The target is the enamine deaminase RidA from Halobacteria: MEKTVIIPDWWTVGSENANETSSAYGVITERSGYRHVSFSGGMAPEGDIEEQMRTILSHKQQALEDLGGSMDDVVTLRCFVLSDVLSRETQARVHDVRADFFERPHYPASTMVGVASLLHEGGLIEIEIEAEIPDDRWDATVLPSEDT

The starting design is a 67-residue minibinder: SIDPNIRRFTIHHNGLRFRLEIDKETLDYKFYLVDDDGDEEEVELDPDDPEDRALLRIIRLMKRLAR

The binder's first strand pairs with the target's strand running from Lys3 toward Asp9. Its helix lies across the target's Ile6, Tyr25, the helical stretch from Ala63 to Leu67, and the loop from Trp138 to Pro144. Every structure here, and every gain, loss or tie, is a computational estimate rather than a measurement. Changed residues are always the binder's, and the partners they contact are the target's.

What follows from methionine in place of Ile11 and serine in place of Leu65? Computed binding goes down sharply, and the complex cannot be modelled reliably. Strand residue Ile11 only grazes Thr4 and Val5, while Leu65 on the helix rests against Tyr25. Small, polar serine may cover that ring poorly, though either change could be responsible.

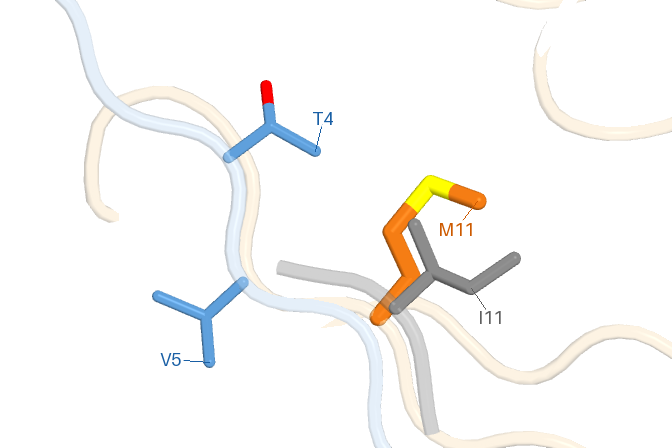
Methionine in place of Ile11 near Thr4 and Val5, with the old side chain gray, the new one orange and target residues blue. In every panel, a dashed line is a polar contact in that particular model; the discussion ignores those that don't recur across predictions.

How does the starting design respond to tyrosine in place of Arg7, tryptophan in place of Pro47 and histidine in place of Arg57? It is predicted to bind far worse, with no dependable placement. Arg7 on the strand lies against Trp10, and loop residue Pro47 just brushes Leu143. Arg57 on the helix touches Leu67 and Leu143 and hydrogen-bonds to the backbone of Trp138 and Ala140, a span histidine may be too short to cover.

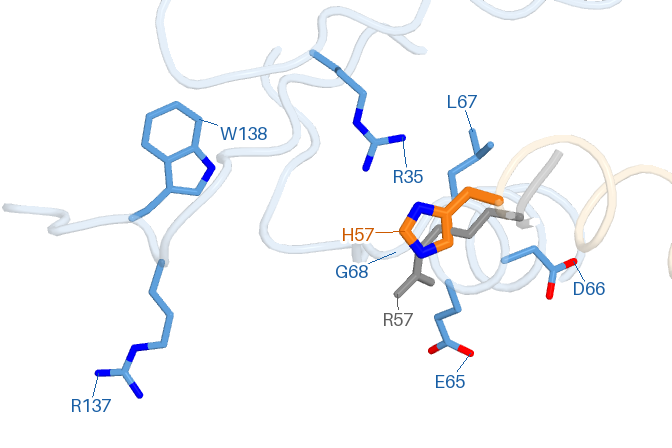
Histidine in place of Arg57, with the target's Asp66, Leu67 and Trp138.

What about leucine in place of Arg57 and methionine in place of Leu61? The predicted effect is positive, and this becomes the best design so far. Leu57 gives up arginine's backbone hydrogen bonds but nestles between Leu67 and Trp138. Met61 keeps Tyr25, Ala63, Asp66 and Leu67 and also reaches Phe39. This patch seems to reward well-fitted nonpolar side chains, although the two changes cannot be judged separately.

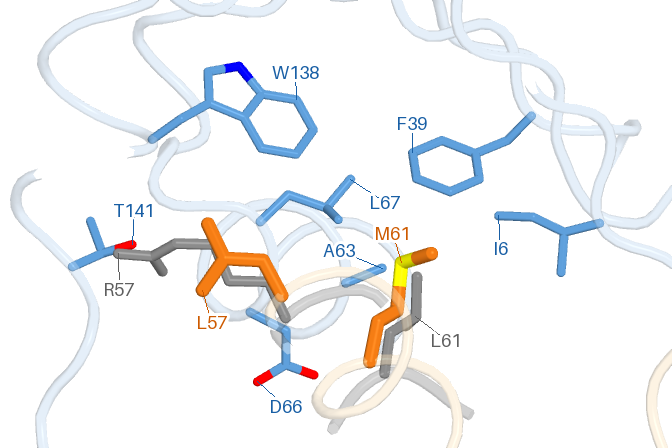
Leucine in place of Arg57 and methionine in place of Leu61, with the target's Phe39, Leu67 and Trp138.

Carrying those changes forward, what comes of isoleucine in place of Leu57, lysine in place of Arg60 and glutamate in place of Arg67? The design scores far below the best design so far. Ile57 retains leucine's partners and adds Thr141 and Val142, and position 67, past the helix, stays clear of the target. Lys60, however, loses arginine's hydrogen bond to the Asp66 backbone and hardly meets that residue, a plausible cost.

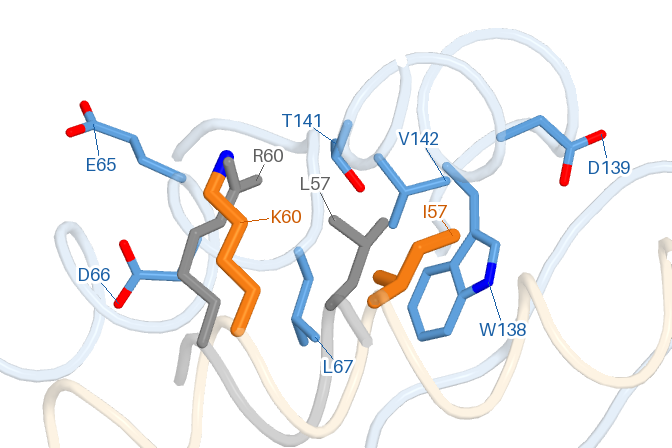
Isoleucine in place of Leu57 and lysine in place of Arg60, with the target's Asp66, Leu67 and Trp138.

What happens with isoleucine in place of Arg8, valine in place of Thr10 and histidine in place of Leu57? Predicted binding is much weaker. Both strand positions keep their backbone pairing, with Asp9 and Ile7 respectively. His57 still meets Leu67 and Trp138 but brings a polar ring to a greasy spot. The binder's Met61 and Met62 also leave Tyr25, suggesting a shifted helix.

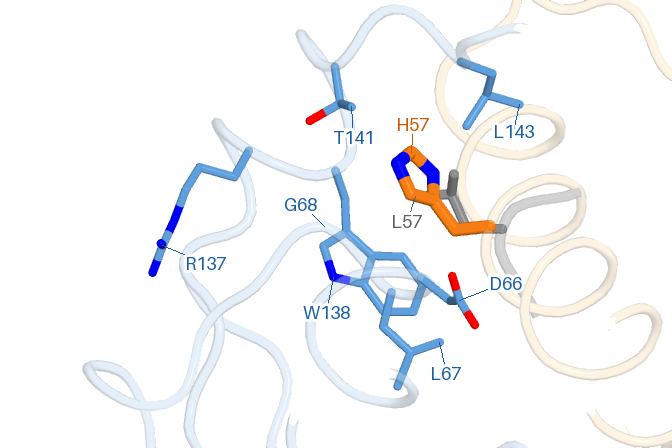
Histidine in place of Leu57, with the target's Leu67, Trp138 and Thr141.

How does a design fare with methionine in place of Arg7, tyrosine in place of Thr10 and tyrosine in place of Met62? Computed binding falls steeply, and no trustworthy complex emerges. Thr10 sits in the strand pairing opposite Ile7, and Met62 on the helix fits against Ile6 and Tyr25. Large rings might crowd either spot, and Arg7's contact with Trp10 is also at stake.

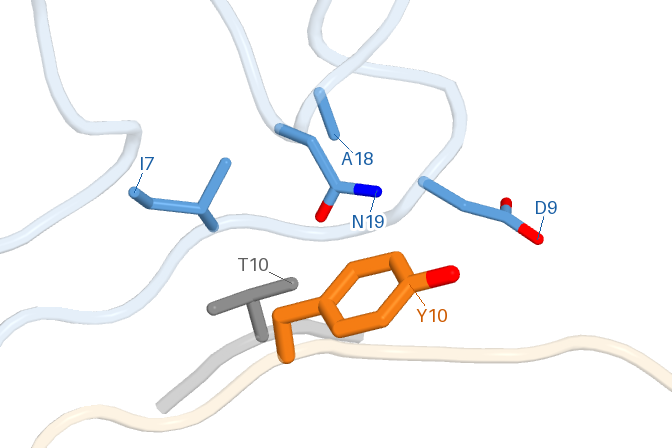
Tyrosine in place of Thr10, with the target's Ile7 and Asp9.

What is the effect of arginine in place of Met62 and phenylalanine in place of Leu65? The predicted effect is strongly negative, leaving the binder's position uncertain. The original residues cover Ile6, Tyr25 and Trp10 between them. Burying a charge there could be costly, as could accommodating a rigid ring.

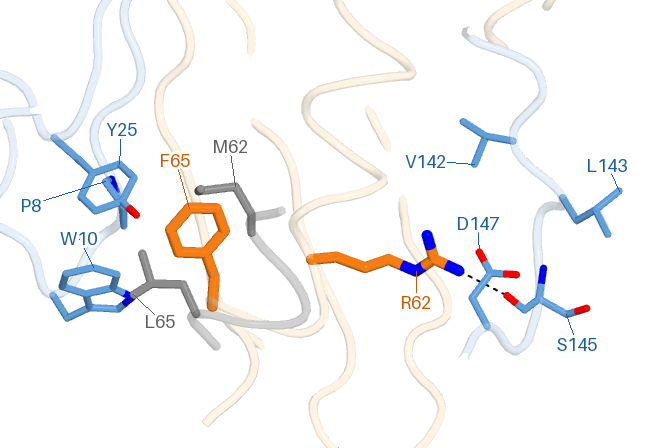
Arginine in place of Met62 and phenylalanine in place of Leu65, with the target's Trp10 and Tyr25.

What do valine in place of Ile11, glutamine in place of Ala54 and leucine in place of Ile58 do? Computed binding is about level, so the best design so far stays. Val11 remains peripheral. On the helix, Gln54 gains a hydrogen bond to Arg35 and leans on Trp138, while Leu58 trades Ile6 and Ile28 for Trp138. Gains and losses may cancel.

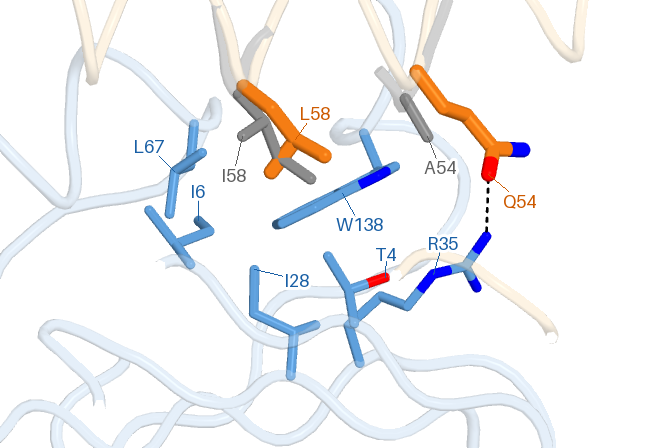
Glutamine in place of Ala54 and leucine in place of Ile58, with the target's Ile6, Ile28, Arg35 and Trp138.

And leucine in place of Phe9 with valine in place of Leu65? The predicted effect is neutral, and neither is adopted. Leu9 on the strand keeps Pro8 and Trp10 but loses Ile7. Val65 keeps Tyr25 and releases Trp10, which the binder's Ala66 now touches. Both positions appear to tolerate a smaller nonpolar residue.

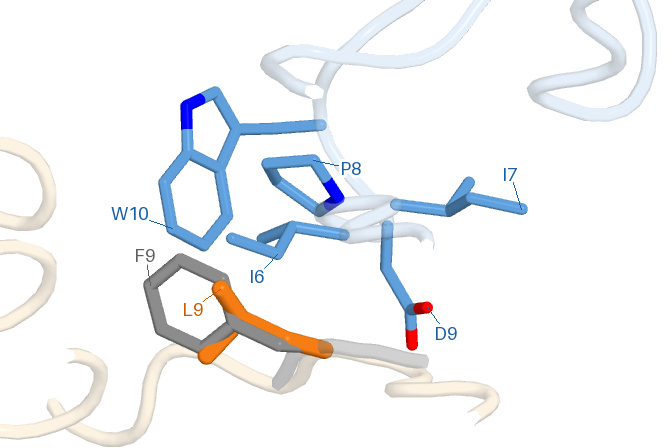
Leucine in place of Phe9, with the target's Ile7, Pro8 and Trp10.

What results from tyrosine in place of Phe9 and asparagine in place of Leu57? The design is predicted to bind far more weakly. Tyr9 loses Trp10. Asn57 hydrogen-bonds to the Trp138 backbone and touches Thr141, but gives up leucine's packing against Leu67 and Trp138. The polar bond may be poor compensation for that nonpolar fit.

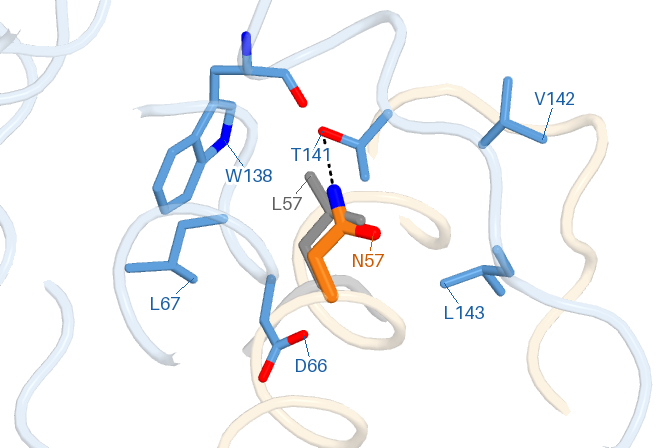
Asparagine in place of Leu57, with the target's Leu67, Trp138 and Thr141.

Where do tryptophan in place of Arg8, phenylalanine in place of Leu57 and lysine in place of Arg67 lead? Computed binding goes down a long way. Trp8 preserves the pairing with Asp9, and Lys67 has no lasting partner. Phe57 keeps Leu67 and Trp138 and spreads to Gly68, Thr141 and Leu143. These contacts do not explain the loss, but show that touching more residues need not help.

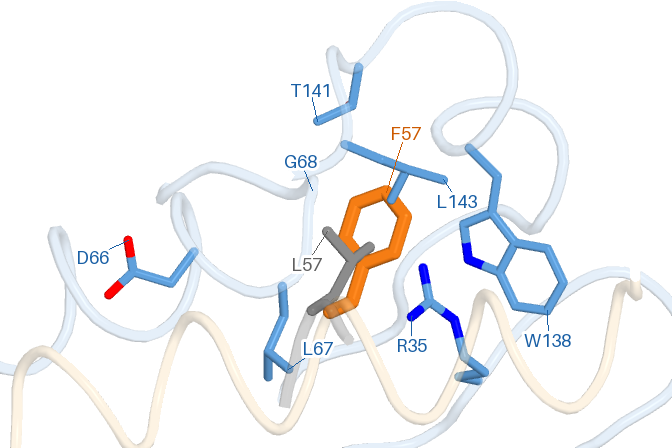
Phenylalanine in place of Leu57, with the target's Leu67, Gly68, Trp138 and Leu143.

What about alanine in place of Leu20, lysine in place of Arg60 and phenylalanine in place of Met62? This design scores far below the best design so far. Lys60 touches Asp66 without the backbone hydrogen bond, and Phe62 keeps Ile6 but loses Tyr25. Leu20, on the second strand, lies away from the target, so shrinking it could matter through the binder's own fold.

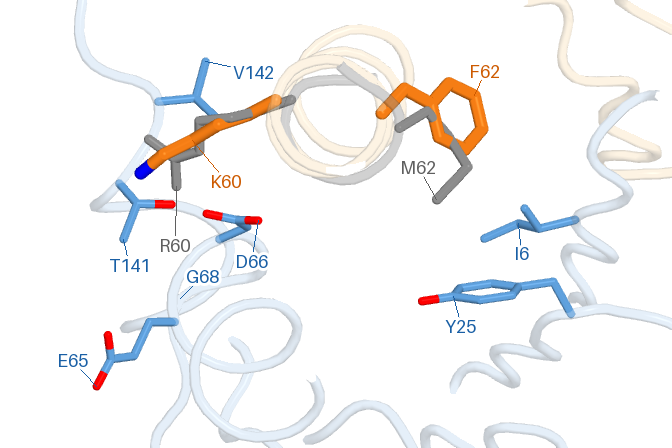
Lysine in place of Arg60 and phenylalanine in place of Met62, with the target's Ile6, Tyr25 and Asp66.

What happens with tyrosine in place of His12, phenylalanine in place of Arg53 and aspartate in place of Ala54? The design is predicted to bind more tightly and becomes the best design so far. Tyr12 keeps the strand pairing with Val5 and extends its ring to Ile7. On the helix, Phe53 lies along Asp139, Ala140 and Thr141, where arginine only skimmed Asp139. Asp54 forms a salt bridge with Arg35, despite the like charge of nearby Glu30. Any of these could contribute, and all are carried forward.

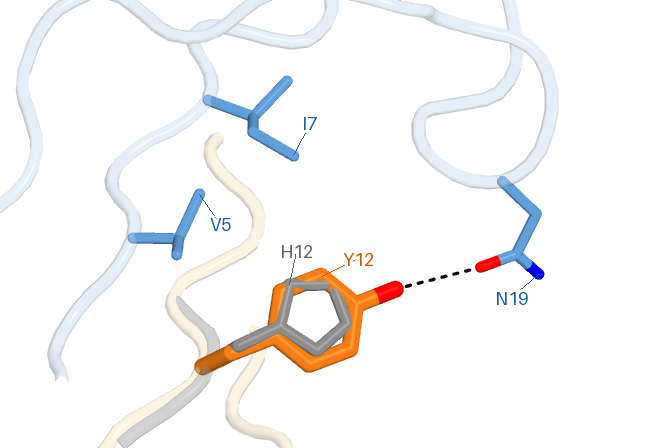
Tyrosine in place of His12, with the target's Val5 and Ile7.

How does that design respond to valine in place of Ile11, lysine in place of Arg60 and tryptophan in place of Arg64? The predicted effect is large and negative. Val11 stays marginal. Lys60 loses Pro144 and the hydrogen bonds to the Asp66 and Val142 backbones. Trp64, further along the helix, lies against His59 and Gln62 but cannot form arginine's salt bridge with Asp66. Weakening both holds on Asp66 is a likely cause.

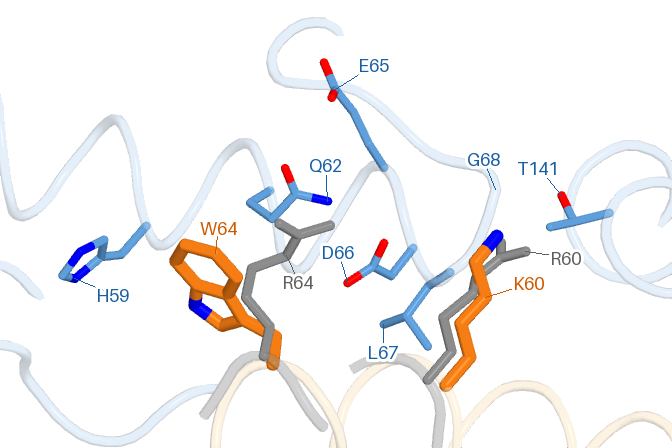
Lysine in place of Arg60 and tryptophan in place of Arg64, with the target's His59, Gln62 and Asp66.

What comes of tyrosine in place of Phe53 and leucine in place of Met61? It is predicted to bind much worse. Tyr53 keeps only Asp139, losing Ala140 and Thr141. Leu61 retains Ala63, Asp66 and Leu67 but misses Tyr25 and Phe39. Methionine's longer, flexible chain may fill this recess better, though the hydroxyl at 53 could also matter.

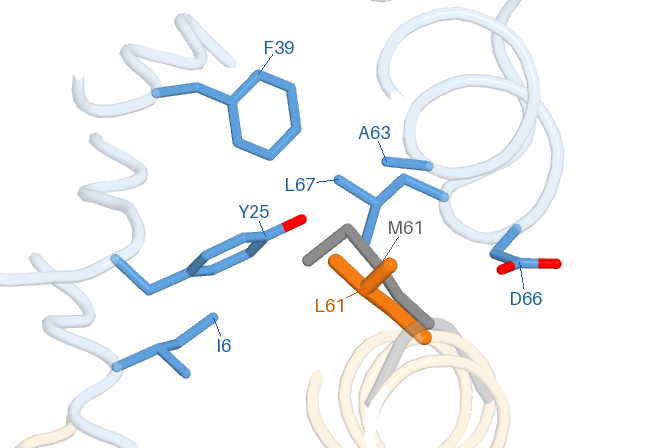
Leucine in place of Met61, with the target's Tyr25, Phe39, Ala63 and Leu67.

What follows from glutamine in place of His13 and tyrosine in place of Arg60? Computed binding drops markedly. Gln13 on the strand keeps a hydrogen bond to Thr4 and adds Glu2, but the binder's neighboring Asn14 loses its pairing with Lys3. Tyr60 still rests on Asp66 and Pro144 without bonding to their backbone region, suggesting that bulk cannot replace arginine's hydrogen-bond donors.

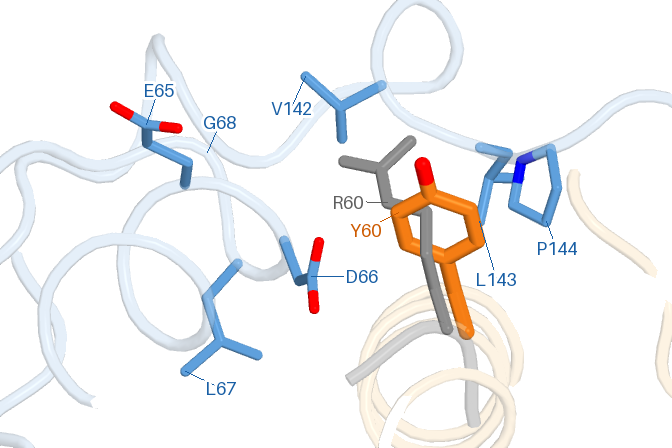
Tyrosine in place of Arg60, with the target's Asp66, Val142 and Pro144.

What do threonine in place of Leu57, leucine in place of Ile58 and isoleucine in place of Leu65 do? The design scores below the best design so far. Thr57 keeps Leu67 and finds Val142 but loses Trp138, Asp139 and Ala140. Leu58 loosens from Ile6 and Ile28, while Ile65 retains Trp10 and Tyr25. Since leucine at 58 appeared in an earlier tie, the smaller, polar threonine is the likelier cause.

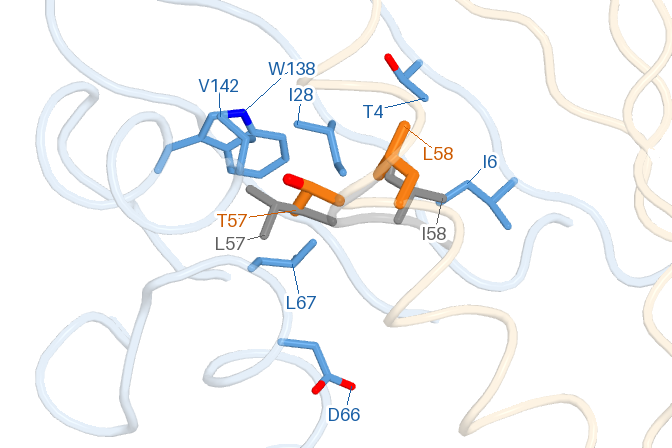
Threonine in place of Leu57 and leucine in place of Ile58, with the target's Ile6, Ile28, Leu67 and Trp138.

How does a design fare with arginine in place of Phe9, methionine in place of Leu57 and phenylalanine in place of Arg60? It is predicted to bind far more weakly, and the model settles on no reliable arrangement. Arg9 puts a charge where a ring met Ile7, Pro8 and Trp10. Phe60 has no side-chain donors for the Asp66 and Val142 backbones, and Met57 alters the shape beside Trp138. Their individual effects are unknown.

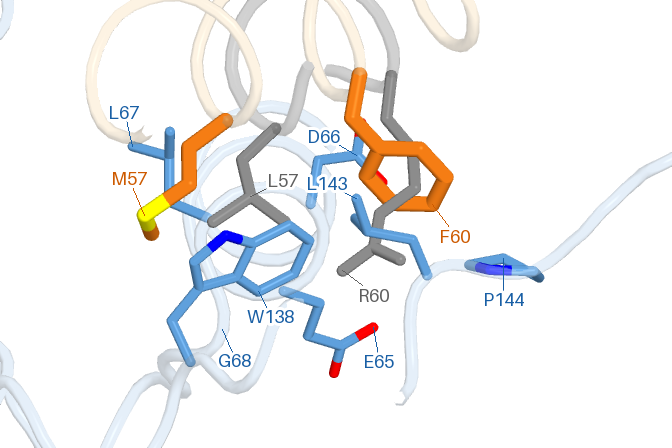
Methionine in place of Leu57 and phenylalanine in place of Arg60, with the target's Asp66, Leu67 and Trp138.

What about aspartate in place of Asn14, valine in place of Ile58 and tyrosine in place of Met61? The predicted effect is strongly negative. Asp14, in the loop after the first strand, keeps its pairing with Lys3 but brings a like charge near Glu2. Val58 loses Ile28, and Tyr61 keeps Phe39 but loses Tyr25. Repulsion and poorer packing may both contribute.

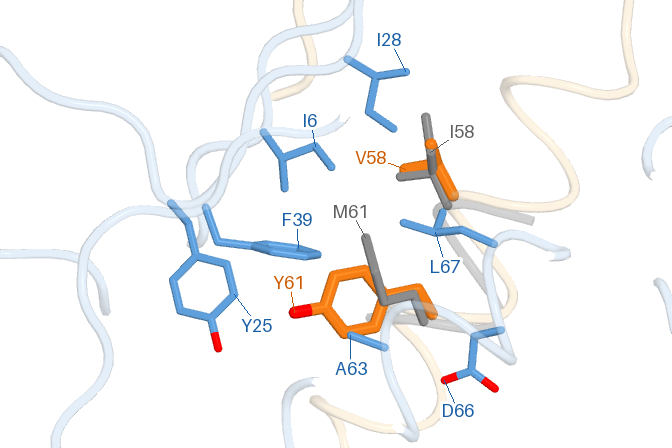
Valine in place of Ile58 and tyrosine in place of Met61, with the target's Ile6, Tyr25, Ile28 and Phe39.

The best design overall carries Tyr12, Phe53, Asp54, Leu57 and Met61. It is predicted to bind far better than the start, with a confidently modelled interface. Its sequence is: SIDPNIRRFTIYHNGLRFRLEIDKETLDYKFYLVDDDGDEEEVELDPDDPEDFDLLLIIRMMKRLAR

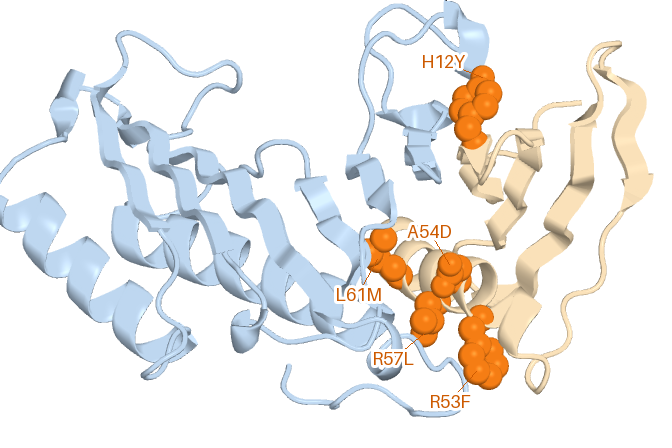
The final complex, with the target pale blue, the binder pale orange and side chains differing from the start as orange spheres.

The predictions favor a binder strand that pairs with the target from Lys3 to Asp9, with phenylalanine or leucine at 9 against Pro8 and Trp10, and tyrosine at 12 over Val5 and Ile7. On the helix they favor fitted nonpolar side chains: Phe53 along the target's loop, Leu57 between Leu67 and Trp138, Ile58 against Ile6 and Ile28, Met61 reaching Phe39 and Tyr25, Met62 over Ile6 and Tyr25, and leucine or valine at 65. Around these they favor Asp54 facing Arg35, and arginines at 60 and 64 holding Asp66.

Because changes always come in groups, the warnings are inferences. The predictions argue against replacing Arg60, even with lysine, against departing from leucine at 57, against rings at 61 and 62, and against polar or charged residues at 9, 62 and 65.